Substitutions in a nanobody against an alpha/beta hydrolase

The target was an alpha/beta hydrolase from Bacteria candidate phyla.

Target sequence: MKNAIILHGRPDEDEYYSDKFLSASNQHWFPWLAQQLMIRDIFAVTPEVQYCFRPRYDEWVREIERYDINEETLVVGHSCGGGFWVRYLSEHPELKVAKAILVAPWINPDDNPASDTADFFKFTIDKAIAERCLGGMTVIVSDDDEASVLKSVDMIKSAAPEIKLNNFIGKGHFTLESLGTTEFSEILDEIYIS

Starting nanobody, numbered sequentially like the target: QVQLQESGGGLVQAGGSLRVSCAASGRGSSSQRVAWFRQAPGKEREFLAAMSRSGFTLYGDSVRGRFTISRDYAKNSVDLQLDGLRPEDTAVYYCAAGGFADRLSRPEEYDYWGQGTQVTVSS

The two are predicted to dock like this:
Amino acid sequence: MKNAIILHGRPDEDEYYSDKFLSASNQHWFPWLAQQLMIRDIFAVTPEVQYCFRPRYDEWVREIERYDINEETLVVGHSCGGGFWVRYLSEHPELKVAKAILVAPWINPDDNPASDTADFFKFTIDKAIAERCLGGMTVIVSDDDEASVLKSVDMIKSAAPEIKLNNFIGKGHFTLESLGTTEFSEILDEIYIS
Amino acid sequence: QVQLQESGGGLVQAGGSLRVSCAASGRGSSSQRVAWFRQAPGKEREFLAAMSRSGFTLYGDSVRGRFTISRDYAKNSVDLQLDGLRPEDTAVYYCAAGGFADRLSRPEEYDYWGQGTQVTVSS
Repeated sequence: MKNAIILHGRPDEDEYYSDKFLSASNQHWFPWLAQQLMIRDIFAVTPEVQYCFRPRYDEWVREIERYDINEETLVVGHSCGGGFWVRYLSEHPELKVAKAILVAPWINPDDNPASDTADFFKFTIDKAIAERCLGGMTVIVSDDDEASVLKSVDMIKSAAPEIKLNNFIGKGHFTLESLGTTEFSEILDEIYIS
Repeated sequence: QVQLQESGGGLVQAGGSLRVSCAASGRGSSSQRVAWFRQAPGKEREFLAAMSRSGFTLYGDSVRGRFTISRDYAKNSVDLQLDGLRPEDTAVYYCAAGGFADRLSRPEEYDYWGQGTQVTVSS
């Protein structure tokens, strides 16, 4: 692996516009993971997607495609960022990446038309997405996450059975609040051990 | 499923304080956004405060500076401290949780609701 792209999820709109809270790419464990990869000679980026509270797929594609995405690239996504990589790899059958790590991925599993994510997740999961990851595709999920996250994970695993599941207990949505820390050392184990 | 139960309502004198609590149970209950709303008879449901999944807090204009939302991890609850209470604060107070929504203040964007707790402020 030569480079990594660590993609945030979707903040609420009021959160996005607040100058009293961290921006989406600076939340949780994202900056910590980027630093851990950089000191291990992997060029890691945490792209900030403008207007990410109302995601538009073409805008997210534009931002991640500023960076190399090839057989030596690690892709990491949290929540909606996890769901983004499911779509991106599904719609790019020619692409191979070194590895994918999806943390609590979410794909609008109830097809809620009131969500600004409705068009963002209007896609078919390709059964071969794990095969496009030379070191595999892993979904990290916790037993006590939201029902819609657990449903998203079930839908992803059912559609692409070669995905590895790494099940945690009591980690919630893998946020600063639910982890109690900005460090997520178990993700490093998943990146380097499997 | 997530289940929500409000407590801490009651009768209080104007200028007084109450603490209302939203105890959550069920799978995923600790990882969700939570909001407090109130509804007086004949009025629309009013947004009071919310805490996002990432811990960001938002307050309605009418209660900013008087009400404080906080999480109590020991009780698995999200509490609303009501200070400087006035007779116009008399309402049923509801907590709501979950949902994948763009706005914290929109009641229709929450999946789970409590039964409500009555707060009555006497003059």

All structures and binding outcomes here were predicted by computer rather than measured.

The first mutant, S54G, changed a CDR2 serine that hydrogen-bonded to target Glu15 and rested against target Phe21. The predicted effect was strongly negative, and no reliable binding pose emerged. Glycine has no hydroxyl to offer the glutamate, and it may also have loosened the loop.

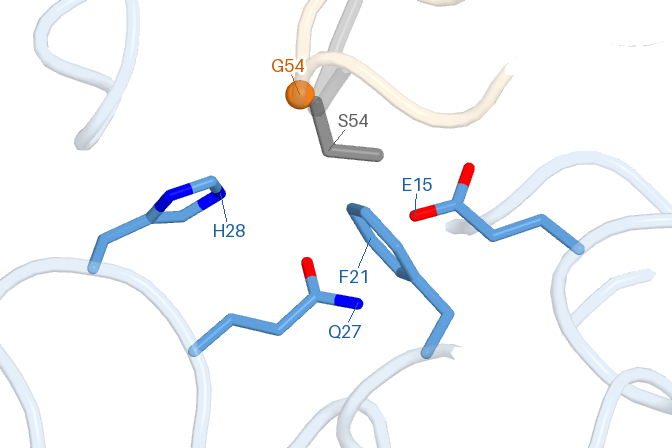
S54G, with the old side chain in gray, the new residue in orange, and target Glu15 and Phe21 in blue. Throughout, dashed lines are the polar contacts of just the one model drawn; only those that persist from model to model count as bonds in the text.

T57P+F100I replaced Thr57 in CDR2, which had no lasting target contact, and Phe100 in CDR3, which leaned on target Trp106. The pair was predicted to destabilize the complex greatly, leaving the nanobody's placement uncertain. Either the lost aromatic pairing or proline's constraint on the backbone could have been responsible.

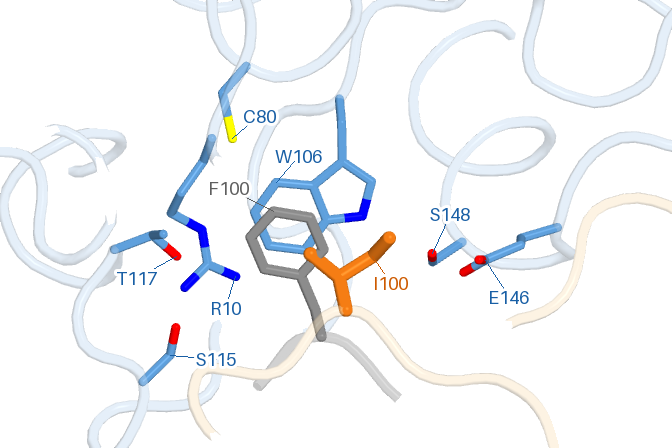
F100I beside target Arg10, Trp106 and Ser115.

F56L+F100N changed that same CDR3 ring along with Phe56 in CDR2, which lay across target Asp14, Glu15, Ser18 and Phe21. Its predicted effect was very negative, with no dependable pose. Removing both rings probably cost packing at separate patches of the target.

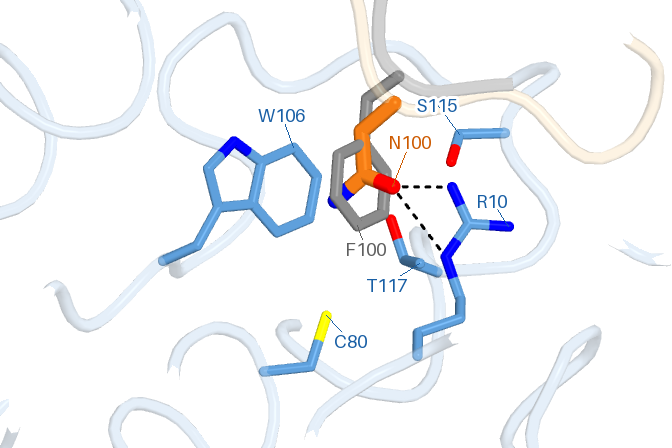
F100N near target Arg10, Trp106 and Thr117.

G55N+F56W enlarged binder Phe56 and replaced its neighbor Gly55, which grazed target Phe21 and Glu177. A large destabilization was predicted, and the binding geometry was unresolved. The CDR2 turn may have needed glycine's flexibility or lacked room for tryptophan.

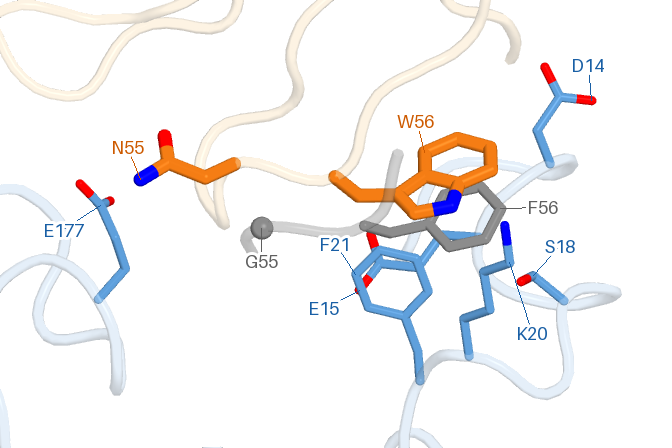
G55N+F56W with target Asp14, Glu15, Phe21 and Glu177.

G28N+S54V altered Gly28 in CDR1, whose backbone hydrogen-bonded to that of target Asp144, and binder Ser54, the partner of target Glu15. The predicted effect was sharply negative, without a trustworthy pose. Valine cannot supply serine's side-chain hydrogen bond, although the CDR1 substitution may have contributed too.

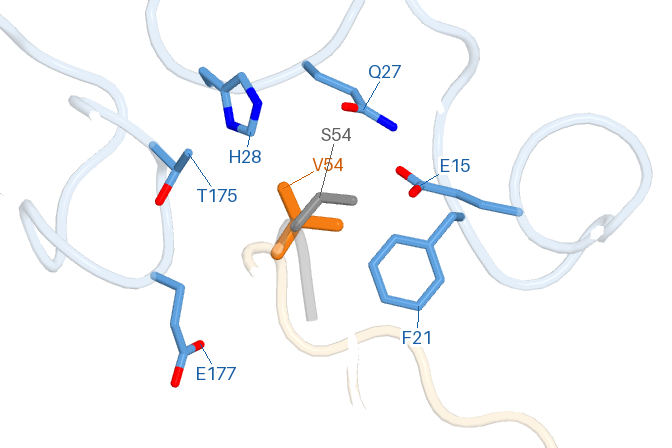
S54V among target Glu15, Phe21 and His28.

G98R+A101I added bulk to CDR3, where Gly98 made no consistent contact and Ala101 only brushed target Arg10 and Asp12. It was predicted to destabilize the complex severely. No clear pose was available to explain this, but larger side chains could have distorted the loop.

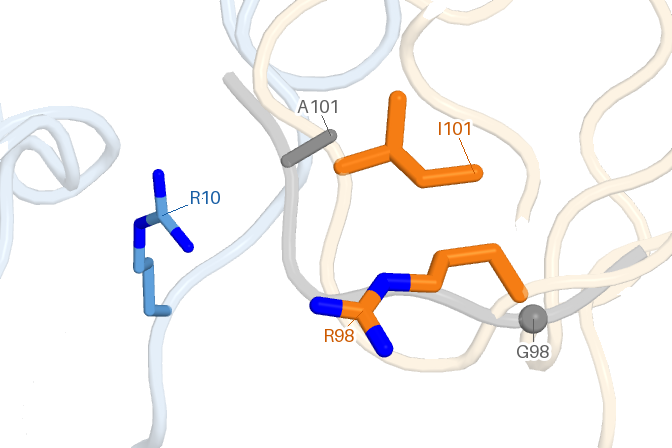
G98R+A101I alongside target Arg10.

L104S shortened a CDR3 leucine that sat against target Asp12. The predicted effect was large and negative, and the nanobody could not be placed reliably. Even beside an acidic residue, leucine's nonpolar bulk seemed to matter, perhaps by supporting the loop as well as covering the target.

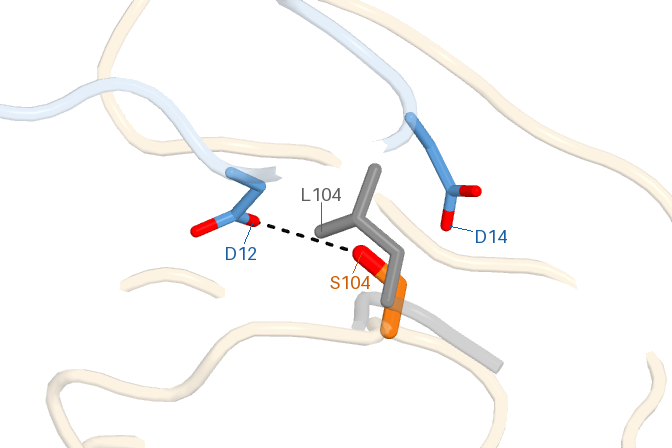
L104S next to target Asp12 and Asp14.

S54P+G55L changed adjacent CDR2 residues: the serine bonded to target Glu15 and the glycine skimming target Phe21 and Glu177. The complex was predicted to be much less stable, with no convincing pose. Proline removed the hydroxyl, and both substitutions probably restricted the shapes available to the turn.

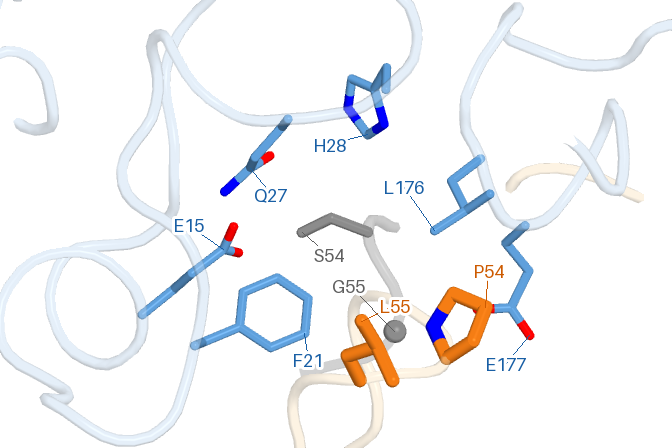
S54P+G55L laid onto the earlier design's pose, near target Glu15, Phe21 and Glu177.

R27K+F56I exchanged Arg27 in CDR1, which lay against target Asp143 and Leu150, and the binder's Phe56, beside target Phe21. The predicted effect was heavily negative and the pose uncertain. Lysine preserved the charge, making the lost ring a plausible cause, though neither substitution was tested alone. The starting nanobody remained the best design so far.

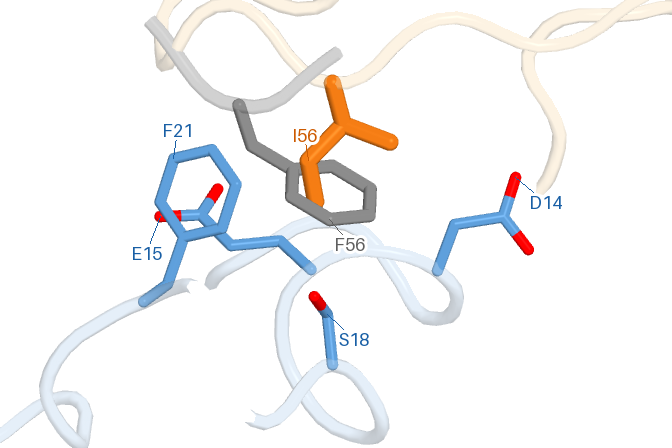
F56I facing target Asp14, Glu15, Ser18 and Phe21.

G98S+D111S put serines at two CDR3 positions that had no steady contact with the target. This mutant was predicted to stabilize the complex and became the best design so far, so both substitutions were carried forward. Neither serine gained a lasting contact. Elsewhere, binder Ser31 met target Asp145, and binder Arg33 settled against target Asp12 while approaching the like charge of target Arg10. Binder Gln32 left target Glu146, and binder Tyr73 lost its hydrogen bond to target Glu177. The benefit was probably indirect, through loop shape or one less negative charge near an acidic surface, and could not be assigned to either serine.

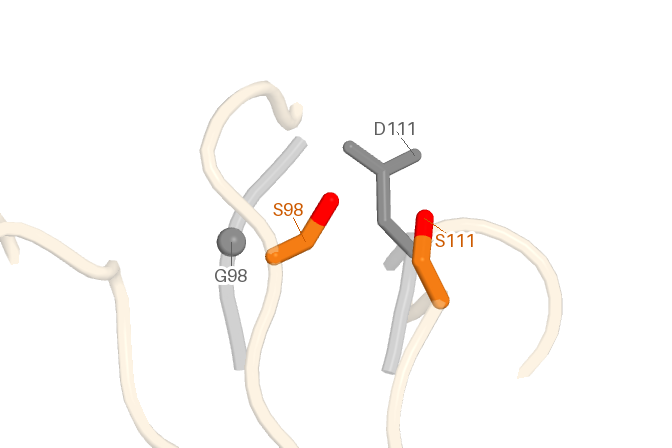
G98S+D111S, with no target residue close enough to draw.

On this new background, A101I replaced a CDR3 alanine whose backbone hydrogen-bonded to target Arg10. The predicted effect was negative. The hydrogen bond survived, but binder Phe100 no longer pressed against that arginine, suggesting that the branched side chain had disturbed its neighbor.

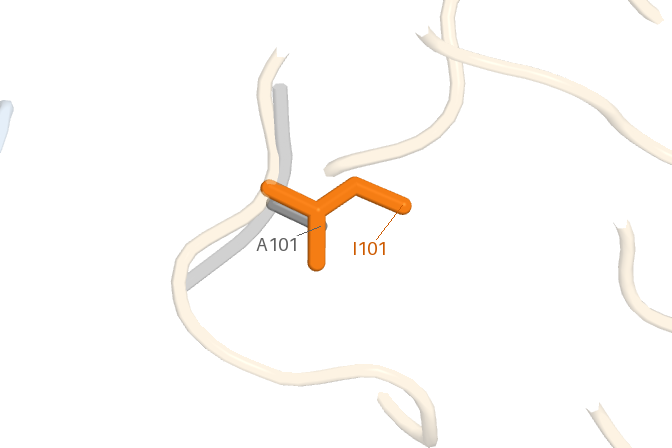
A101I, with no target residue within drawing distance.

F56W, now on its own, enlarged the binder ring that covered target Asp14, Glu15, Ser18 and Phe21. It was predicted to destabilize the complex greatly and yielded no reliable pose. Being aromatic was apparently not enough at this position, where the surface seemed to suit phenylalanine's size and shape.

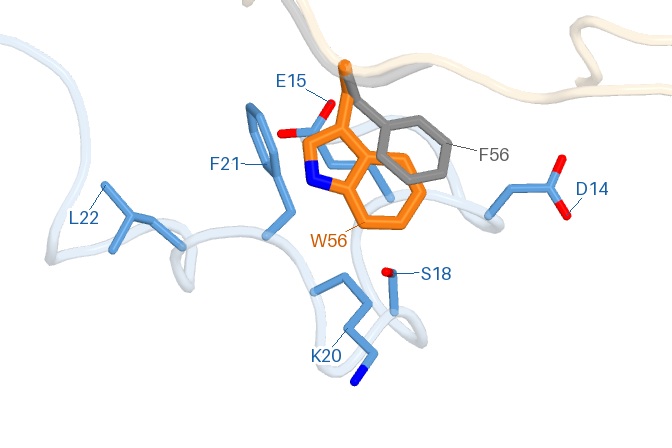
F56W laid onto the earlier design's pose, with target Asp14, Glu15, Ser18 and Phe21.

G28D+L104P changed binder Gly28, now in glancing contact with target Asp144, Asp145 and Glu146, and binder Leu104, which rested on target Asp12. A strongly negative effect was predicted, with the pose unresolved. The new aspartate may have been repelled by the acidic target loop, while proline may have bent CDR3 and sacrificed leucine's packing.

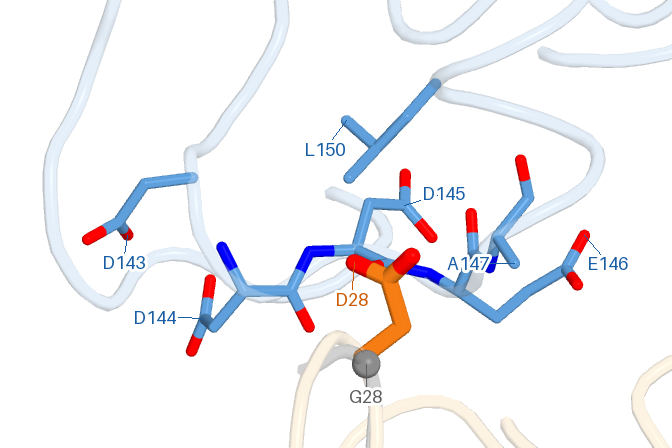
G28D laid onto the earlier design's pose, beside target Asp144, Asp145 and Glu146.

G28H+F100Q replaced the same glycine and binder Phe100, which by then nestled against target Arg10, Trp106 and Ser115. The predicted destabilization was large. Binder His28 hydrogen-bonded to the backbone of target Asp145 and lay against that residue, Glu146 and Leu150. Binder Gln100, however, only skimmed target Trp106, Asp110 and Ser148, and binder Arg53 lost its salt bridge to target Glu146. These losses probably outweighed the new CDR1 contacts.

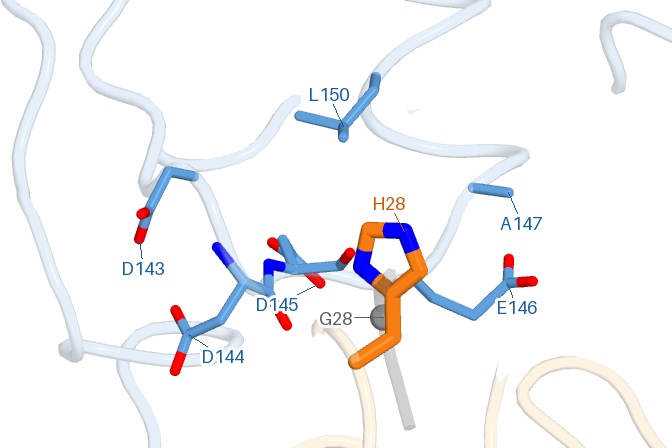
G28H with target Asp145, Glu146 and Leu150.

R27M+A101Y altered binder Arg27, which touched target Leu150, and binder Ala101, with its backbone bond to target Arg10. The predicted effect was very negative, and no credible pose was found. Tyrosine may have crowded CDR3, while methionine removed a potentially useful positive charge near the target's acidic loop.

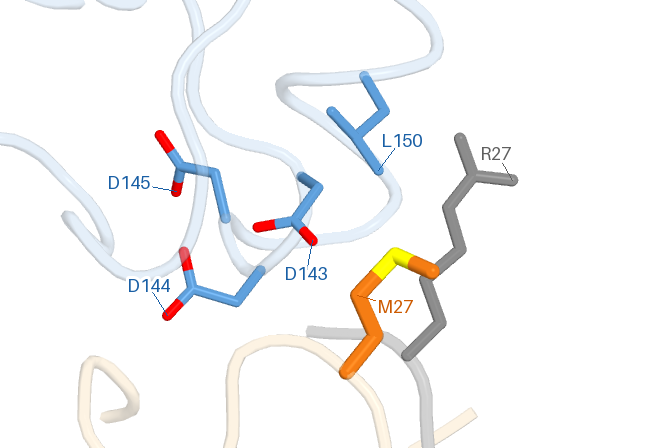
R27M near target Asp143, Asp144 and Leu150.

S30Y+S54Y put tyrosines in place of Ser30 in CDR1, which just reached target Asp144, and Ser54 in CDR2, which engaged target Glu15 and Phe21. Together they were predicted to destabilize the complex severely. Binder Tyr30 remained in only faint contact. Binder Tyr54 spread over target Glu15, Phe21, His28 and Thr175 but lacked serine's hydrogen bond. Binder Ser52 gained packing against target Glu15, while binder Tyr73 and Leu104 lost theirs against target Ser178 and Asp12, respectively. Broader contact seemed a poor trade for a well-placed hydroxyl, although the two substitutions were not separated.

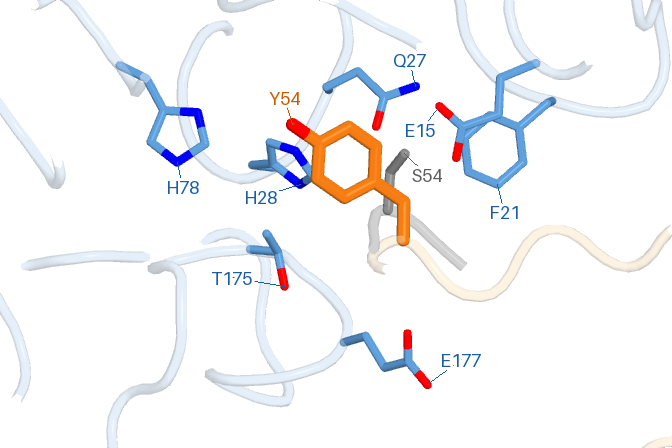
S54Y amid target Glu15, Phe21, His28 and Thr175.

F56Y+L58D changed two CDR2 residues that both lay on target Asp14, with Phe56 also covering target Glu15, Ser18 and Phe21. The predicted effect was strongly negative. Binder Tyr56 kept only the Asp14 contact, and binder Asp58 had no steady partner. Binder Arg53 lost its salt bridge to target Glu146, and binder Phe100 and Arg103 lost packing against target Arg10 and Glu13, respectively. Repulsion between the aspartates, or a poor fit for tyrosine's hydroxyl, may have shifted the interface.

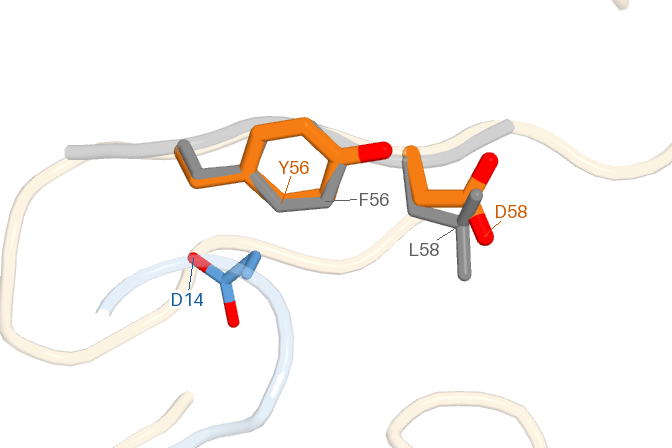
F56Y+L58D beside target Asp14, with the old binder laid onto the new pose.

R53Q replaced a CDR2 arginine that formed a salt bridge with target Glu146 and leaned on target His173. The predicted effect was positive, and the substitution was kept. Glutamine gave up the salt bridge but stayed against the histidine and hydrogen-bonded to it. Binder Ser31 switched its hydrogen bond from the backbone of target Asp144 to that of His173. In the binder's framework, Arg71 regained a salt bridge and Tyr73 a hydrogen bond, both to target Glu177. The shorter, neutral side chain may have let this side of the nanobody seat more snugly.

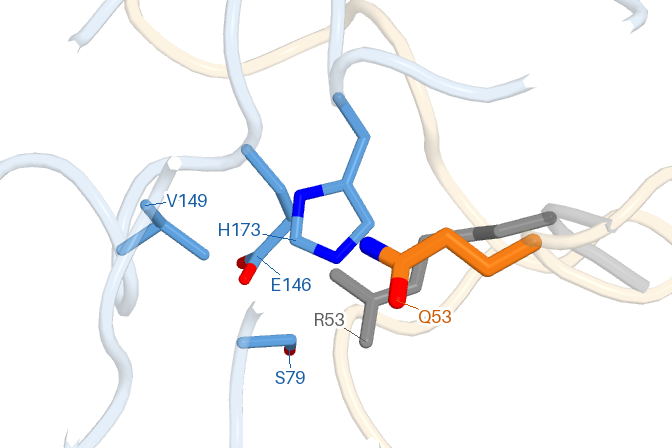
R53Q with target Glu146 and His173.

The best design overall carried R53Q+G98S+D111S and was predicted to form a far more stable complex than the starting nanobody.

Final sequence: QVQLQESGGGLVQAGGSLRVSCAASGRGSSSQRVAWFRQAPGKEREFLAAMSQSGFTLYGDSVRGRFTISRDYAKNSVDLQLDGLRPEDTAVYYCAASGFADRLSRPEEYSYWGQGTQVTVSS

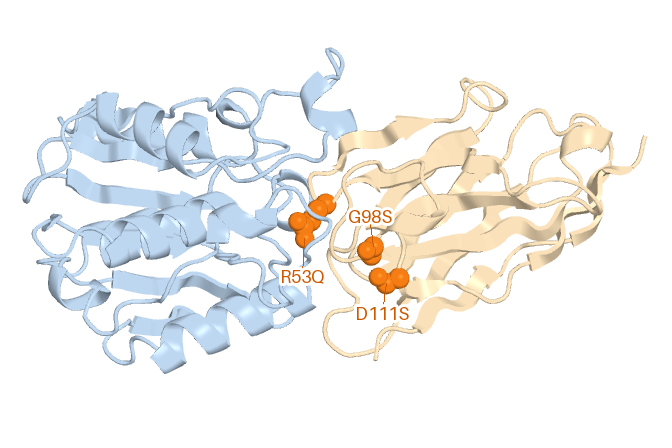
The whole final complex, with the target in pale blue, the binder in pale orange, and the R53Q, G98S and D111S side chains as orange spheres.

For this target, the predictions favored a binder that held the stretch from Arg10 to Phe21 with both CDR2 and CDR3. In CDR2, that meant small hydroxyl side chains at Ser52 and Ser54 for target Glu15, phenylalanine at position 56, and nonpolar Leu58 against target Asp14. In CDR3, it meant aromatic Phe100 against target Trp106, a small Ala101, and Leu104 on target Asp12, with binder Asp102 and Arg103 forming salt bridges to target Arg10 and Asp14. Single substitutions gave the clearest support for keeping binder Ser54, Phe56, Ala101 and Leu104.

The predictions also favored a neutral hydrogen-bonding glutamine at binder position 53 for target His173, framework Arg71 and Tyr73 facing target Glu177, and serines together at binder positions 98 and 111. They argued against resizing the ring at binder position 56, adding bulk at 101, or giving up the serine at 54 or the leucine at 104. Less directly, the paired substitutions warned against removing the binder's Phe100 ring or placing new acidic side chains beside the target's acidic patches.